A flat patch of strands and loops asks a binder to do several chemical jobs together: cover greasy side chains, find partners for exposed backbone groups, and accommodate nearby charges. The target here is a peptide-methionine (R)-S-oxide reductase from Rhabditida, possibly one domain of it, and the binder is a nanobody. Computation, not experiment, supplies every structure and decides whether a swap strengthens, weakens or maintains binding.

Target sequence: MKVLPPETYEVARNSGTEPAFSGAFDKFFEKGRYMCLCCGAELFNSDSKYWSGCGWPAFSKSIDNDLNIVRVPDNSHGMKRVEVKCKNCNAHLGHVFDDGPKETGERYCINSVCMAFEKAE

Starting nanobody: QVQLQESGGGLVQAGGSLRLSCAASGGSFGLPTMAWFRQAPGKAREFAAGIFTAKSRTDYEDSVKGRFTISRDNAKNTMYLQMNSLKPEDTAVYYCAANYVFDRRSWRREESYDYWGKGTQVTVSS

This is the structural model for those sequences.
């Protein structure tokens, strides 16, 4: 059972109602932490955020090697992708790809509408 | 694109209660940082209460602590302000404000909020 509000869940499930380059965190690089909008589980540090040019927020790694992230194979839309979901509340976050920066080789591509941000001191 | 709509204002006797609502709409779903500001006649607009929904963190201006309770219904994308034990000095236009970014050092400042409602009048009579 999803603990997310119905509206939030429907938007996330409908594959990025957020157009490319339009999300609140797409061109956003303030220092702080990204967390699941619905449950507050910490997901990414701003230090891992980078400009990938893909049109959505991109991170090279998660907090503590997917402490709060679960990976699920996703063959939808004729593509072989890996979905990432919040481990605590099962909310859809986005996908992870193997074309990321050299340090990790990974790119987490995450919908802005799935995250809240707390600015660092 | 984001629209905030306040409701629930009105006239109430001192000691009474009101509940304000702020419904958010307009494309993107709820903004995680929301607040109520108020502007008394002839005064600057000031912070009354704030909420950061991802961590259920709240904050209150000292004169309303214990009397006002801010809350949010994520399913309805609506923030509330329960105002109890109202005093004449609570008379003001109450504004709903919101932002995507939470900064605990500055969330009492109106400059931290990009989205604003048009306000709802609260009048507390003696």

Numbering is sequential along each chain, not by an antibody scheme. Residues belong to the binder unless labelled as the target's. Initially, CDR1 touches target Leu37, Val113 and Ala116, CDR2 covers target Met35, and CDR3 runs along target Phe117 to Glu121. The starting design is the first running best.

## Mutant 1

Problem: How does Pro32Tyr + Lys55Ile + Arg57Ile + Asp103His, spanning all three loops, fare?

Solution: Computed binding goes down, and the running best stays. No reliable pose emerges, so the cause is uncertain. The swaps remove the side chains that formed salt bridges with target Glu42 and Glu118, and put a bulky ring where Pro32 met target Leu37.

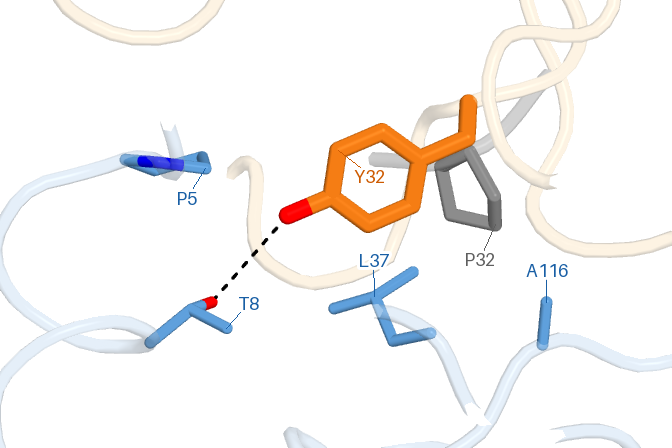
Pro32Tyr near target Leu37 and Ala116, with the old side chain gray, the new one orange and target residues blue. Only one of the repeated predictions is pictured each time, with dashes for its possible hydrogen bonds; only those that persist from model to model count as bonds in the text.

## Mutant 2

Problem: What do two serines, Pro32Ser + Asp103Ser, do?

Solution: They bring a predicted gain, and this becomes the running best. Ser32 trades proline's packing for a hydrogen bond to the backbone of target Phe117. In CDR3, Asp103 sat near the like-charged target Glu121, whereas Ser103 hydrogen-bonds to it. Either change could help.

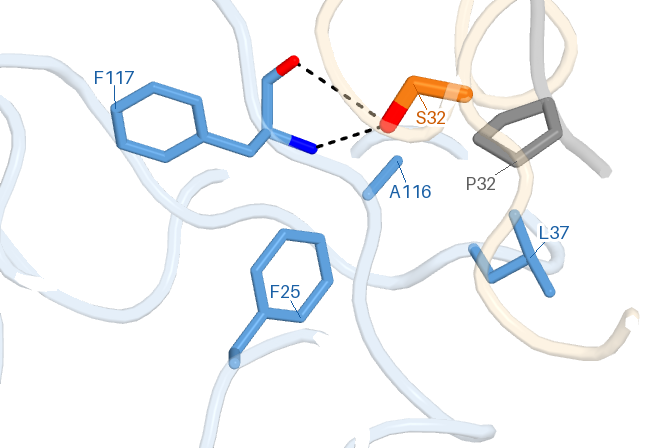
Pro32Ser beside target Leu37, Ala116 and Phe117.

## Mutant 3

Problem: What follows from Phe29Ser + Gly30Asn in CDR1?

Solution: Computed binding goes up, and both swaps carry forward. The pose shifts, giving up Phe29's packing on target Val113 and Ser32's hydrogen bond. But where glycine hardly touched, Asn30 packs against target Leu37 and Val113 and hydrogen-bonds to the backbone of target Ser112 and Met115. Its amide plausibly anchors the loop.

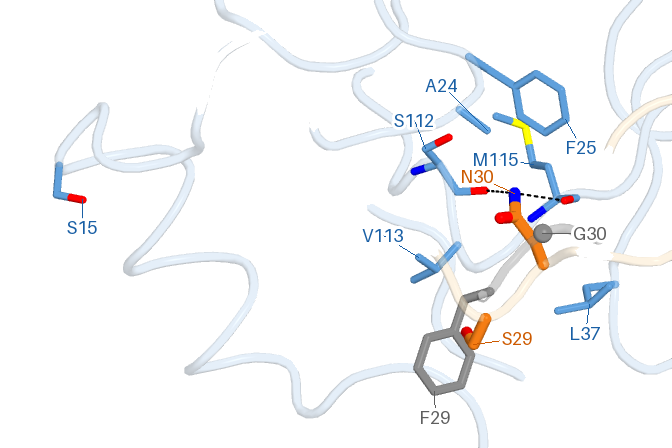
Gly30Asn + Phe29Ser near target Leu37, Ser112, Val113 and Met115.

## Mutant 4

Problem: How does CDR3 take Phe102Leu + Arg105Tyr?

Solution: The predicted loss is large, and neither swap is kept. Phe102 paired its backbone with target Phe117 and Lys119, while Arg105 lay against target Glu121. Without a trustworthy pose, the contacts cannot explain the drop.

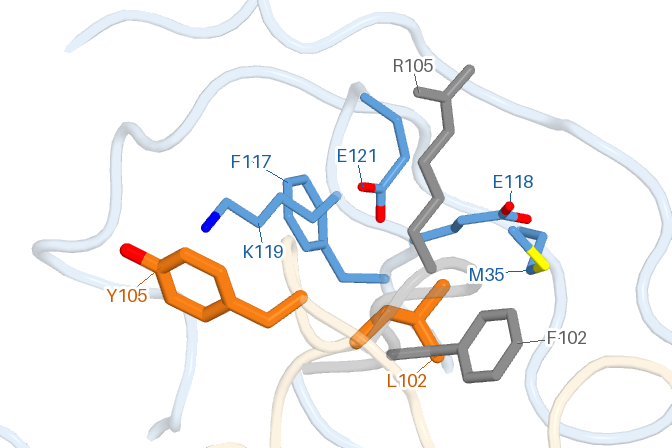
Phe102Leu + Arg105Tyr, laid onto the earlier pose, near target Phe117, Glu118, Lys119 and Glu121.

## Mutant 5

Problem: What about Ala54Pro + Arg57Lys + Tyr100Asp + Ser103Asp?

Solution: This is a poorer predicted binder and is dropped. Pro54 adds packing on target Ala116 but loses alanine's backbone bond to target Gly40. Lys57 fails to keep the salt bridge with target Glu118, Asp100 puts charge against target Ala24, and Asp103 gives up the bond to target Glu121. No single culprit can be named.

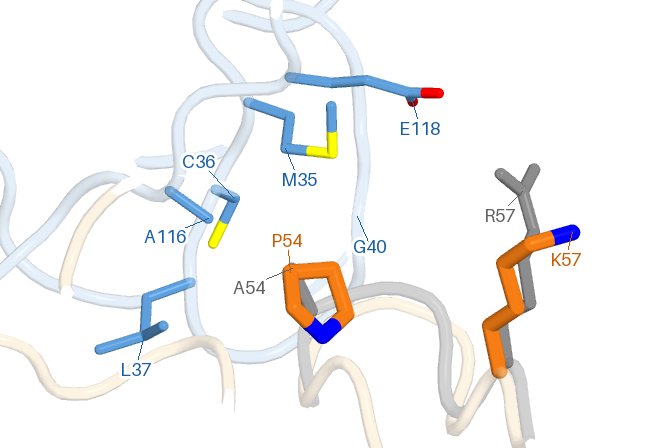
Ala54Pro + Arg57Lys near target Met35, Gly40, Ala116 and Glu118.

## Mutant 6

Problem: Does Arg57Ile + Ser103Asp change the prediction?

Solution: Computed binding holds about level, so the running best stands. The side-chain bonds to target Glu118 and Glu121 vanish, while a shifted pose brings Ser29 against target Pro5, Glu7 and Thr8. Either those bonds matter little or the new contacts compensate.

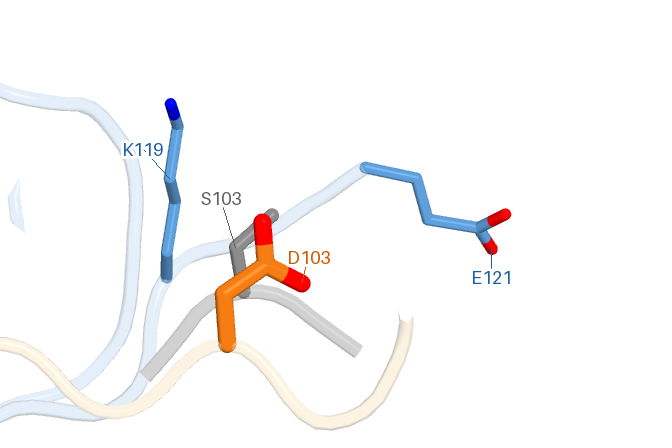
Ser103Asp beside target Lys119 and Glu121.

## Mutant 7

Problem: Where does Ser28Thr + Arg104Leu lead?

Solution: It is predicted to diminish binding and is set aside. Thr28 gains packing on target Val113, but Leu104 loses arginine's salt bridge with target Glu118 and its backbone bond to target Glu121. A greasy side chain probably suits this acidic corner poorly.

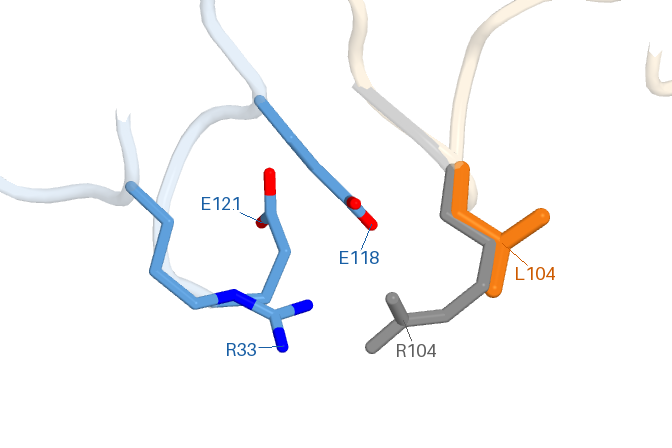
Arg104Leu near target Arg33, Glu118 and Glu121.

## Mutant 8

Problem: How do the modest swaps Asn30Ser + Val101Ile fare?

Solution: The mutant is far less likely to bind, by the model, and is discarded. Ile101 keeps valine's packing on target Phe28 and Phe117, but the shorter Ser30 loses both hydrogen bonds to the target backbone. The pose moves and Ala54 loses its contacts too, suggesting that Asn30 helps position the whole binder.

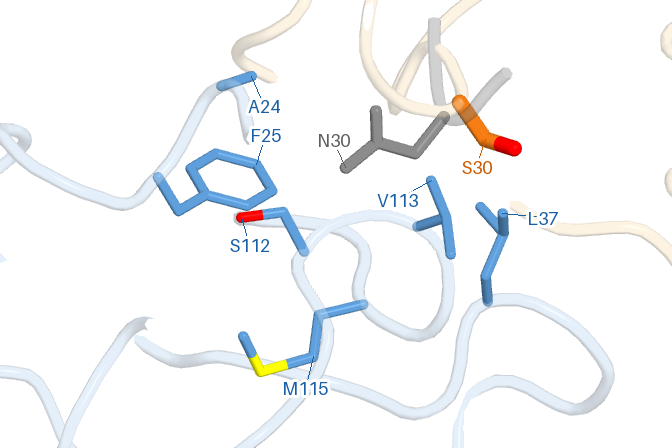
Asn30Ser near target Leu37, Ser112, Val113 and Met115.

## Mutant 9

Problem: What comes of Phe52Leu + Thr53Asp + Tyr100Phe + Arg105Gly?

Solution: Computed binding falls steeply, leaving the running best in place. No dependable pose is found. Removing the ring that covered target Met35 and Ala116, or placing a charge near target Leu37, might be responsible.

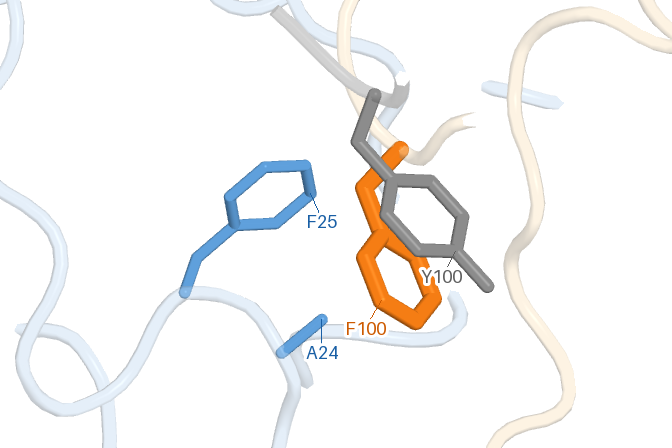
Tyr100Phe beside target Ala24 and Phe25.

## Mutant 10

Problem: What happens when Ser29Phe + Asn30Gly + Ser32Pro + Arg57Ser restores the original CDR1 and alters CDR2?

Solution: A large predicted loss rules it out. Phe29 and Pro32 regain their packing, but Gly30 cannot replace asparagine's hydrogen bonds. Ser57 loses the bridge to target Glu118, though Lys55 takes it over, so CDR1 seems the likelier cause.

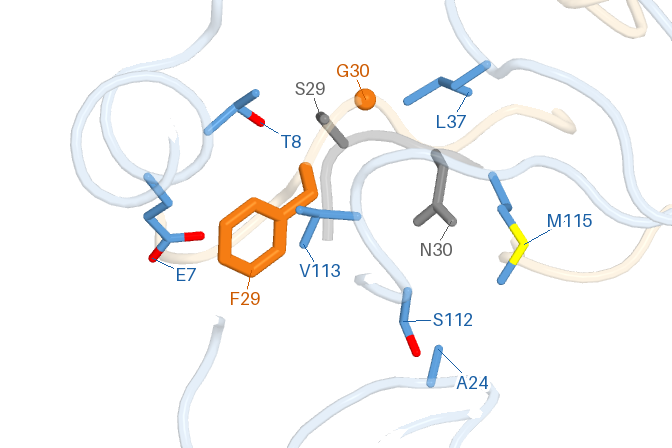
Asn30Gly + Ser29Phe near target Leu37, Ser112, Val113 and Met115.

## Mutant 11

Problem: How does Ser28Gln + Ala54Pro + Asn99Ser + Ser112Gly compare?

Solution: It is a better predicted binder and becomes the running best. The longer Gln28 reaches the backbone of target Ser22 and Ala24 with hydrogen bonds and packs on target Val113. Pro54 covers target Met35, Leu37 and Ala116, while positions 99 and 112 make no lasting contact. In the shifted pose, Lys55 loses its bridge to target Glu42. Gln28 is a plausible contributor, but no swap is isolated.

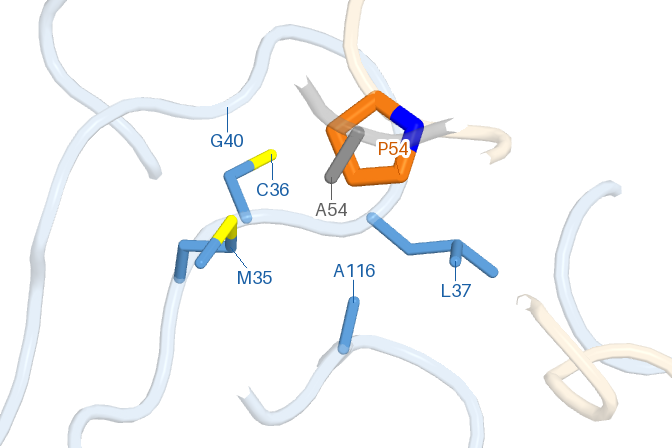
Ala54Pro near target Met35, Leu37, Gly40 and Ala116.

## Mutant 12

Problem: What is the effect of Gln28His + Ser32Leu?

Solution: Computed binding drops sharply, and both swaps are rejected. Neither new side chain holds a contact, so Gln28's hydrogen bonds disappear. Asn30 also loses its grip as the pose shifts. Perhaps histidine cannot copy glutamine's reach, or leucine displaces the loop.

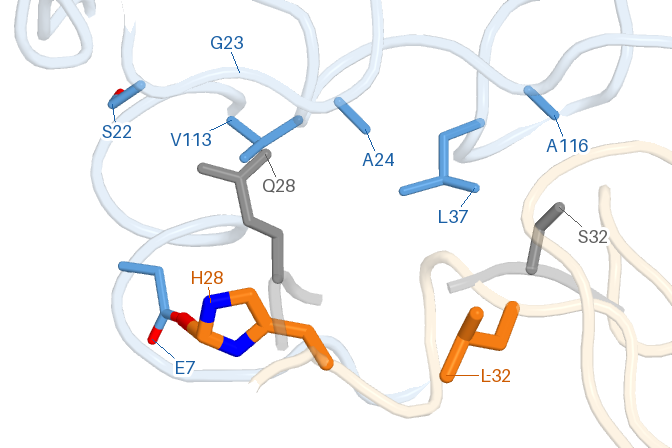
Gln28His + Ser32Leu near target Ser22, Ala24, Leu37 and Ala116.

## Mutant 13

Problem: Does Ser29Thr + Thr53Phe make a difference?

Solution: Predicted binding is essentially unchanged, and the running best remains. Thr29 gains packing on target Pro5 and Glu7 and a hydrogen bond to target Thr8. Phe53 rests on target Leu37, as threonine did. Extra contacts evidently need not improve the prediction.

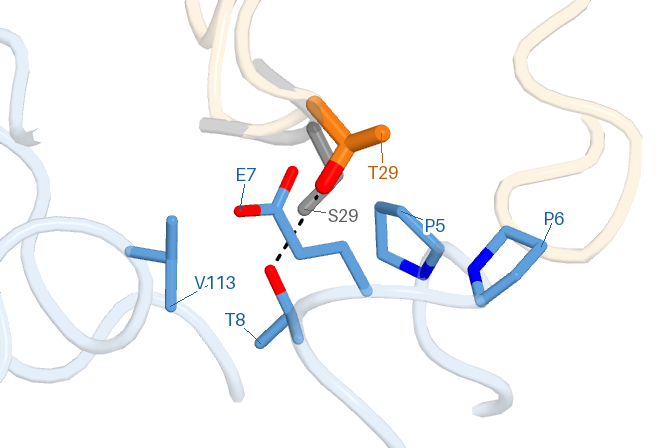
Ser29Thr near target Pro5, Glu7 and Thr8.

## Mutant 14

Problem: What do two leucines, Pro54Leu + Phe102Leu, do?

Solution: They give a predicted loss and are not kept. Leu102 preserves the backbone pairing with target Phe117 and Lys119. Leu54 adds contact with target Gly40, but neighbouring Phe52 and Thr53 lose their packing, possibly because leucine crowds them away.

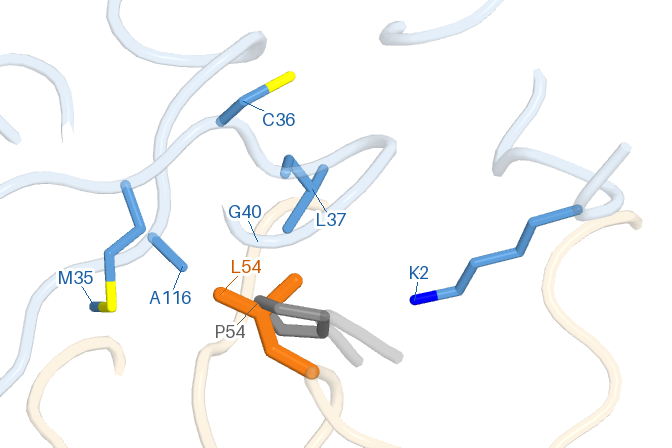
Pro54Leu near target Met35, Leu37, Gly40 and Ala116.

## Mutant 15

Problem: How does CDR1 respond to Ser29Phe + Asn30Arg?

Solution: The pair is predicted to diminish binding greatly and is discarded. Phe29 finds no stable contact, and Arg30 merely grazes the target, losing asparagine's packing and its bond to target Ser112. Like the shorter replacements, arginine seems unable to match the amide's fit.

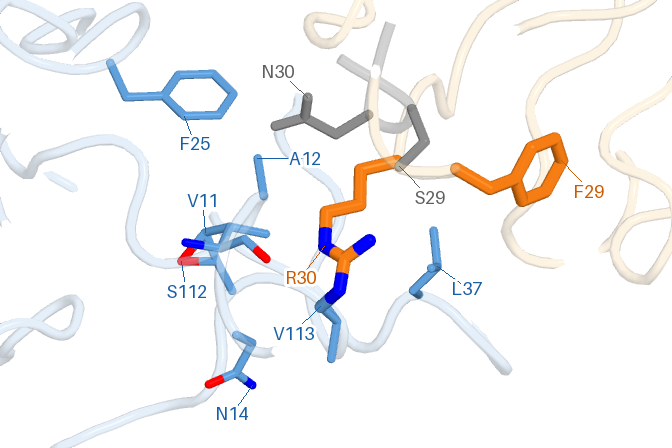
Asn30Arg + Ser29Phe near target Ala12, Leu37, Ser112 and Val113.

## Mutant 16

Problem: What results from Ser29His + Tyr100Asn + Ser103Asn + Arg105Tyr?

Solution: Computed binding goes down, so the running best holds. His29 only brushes the target. Asn100 still meets target Ala24 and Phe25, though with a smaller, more polar surface. Asn103 loses the hydrogen bond to target Glu121, and Tyr105 touches that acid without arginine's positive charge. Any of these could contribute.

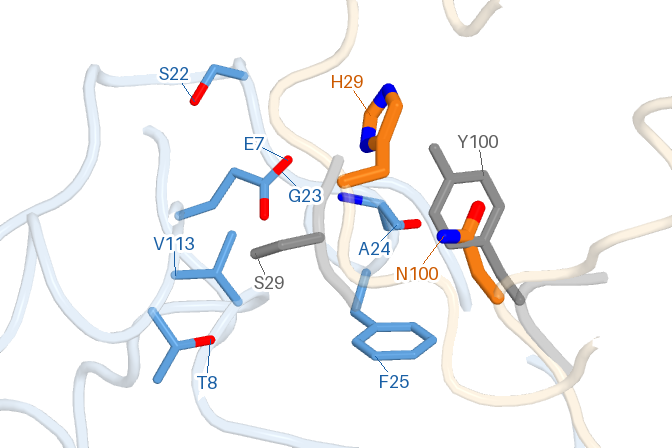
Tyr100Asn + Ser29His near target Glu7, Ala24 and Phe25.

## What the target wants

The overall best is mutant 11, which also carries the swaps of mutants 2 and 3. It is a far better predicted binder than the start, with a confidently modelled interface.

Final sequence: QVQLQESGGGLVQAGGSLRLSCAASGGQSNLSTMAWFRQAPGKAREFAAGIFTPKSRTDYEDSVKGRFTISRDNAKNTMYLQMNSLKPEDTAVYYCAASYVFSRRSWRREEGYDYWGKGTQVTVSS

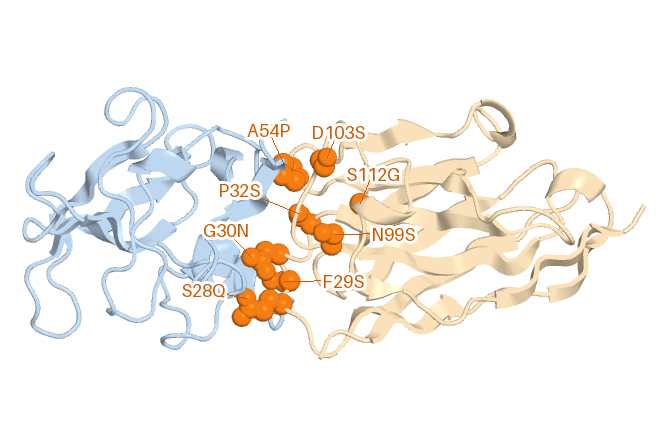
The final complex, with the target pale blue, the binder pale orange and side chains that differ from the start as orange spheres.

The predictions favor amides in CDR1: Gln28 for the backbone of target Ser22 and Ala24, and Asn30 for that of target Ser112. Every mutant replacing either one is far poorer by the model, though each carries other swaps. Small polar residues suit positions 29 and 32.

In CDR2, they favor Phe52 and a compact residue at 54 over the greasy patch of target Met35, Leu37 and Ala116. The salt bridges of Lys55 and Arg57 appear dispensable.

In CDR3, they favor Tyr100 and Val101 against target Phe25, Phe28 and Phe117, Phe102 pairing with the target's backbone, and Ser103, Arg104 and Arg105 facing target Glu118 and Glu121. They argue against removing those arginines, putting bulk at 32, or making any swap that pulls the CDR1 amides off the target's backbone.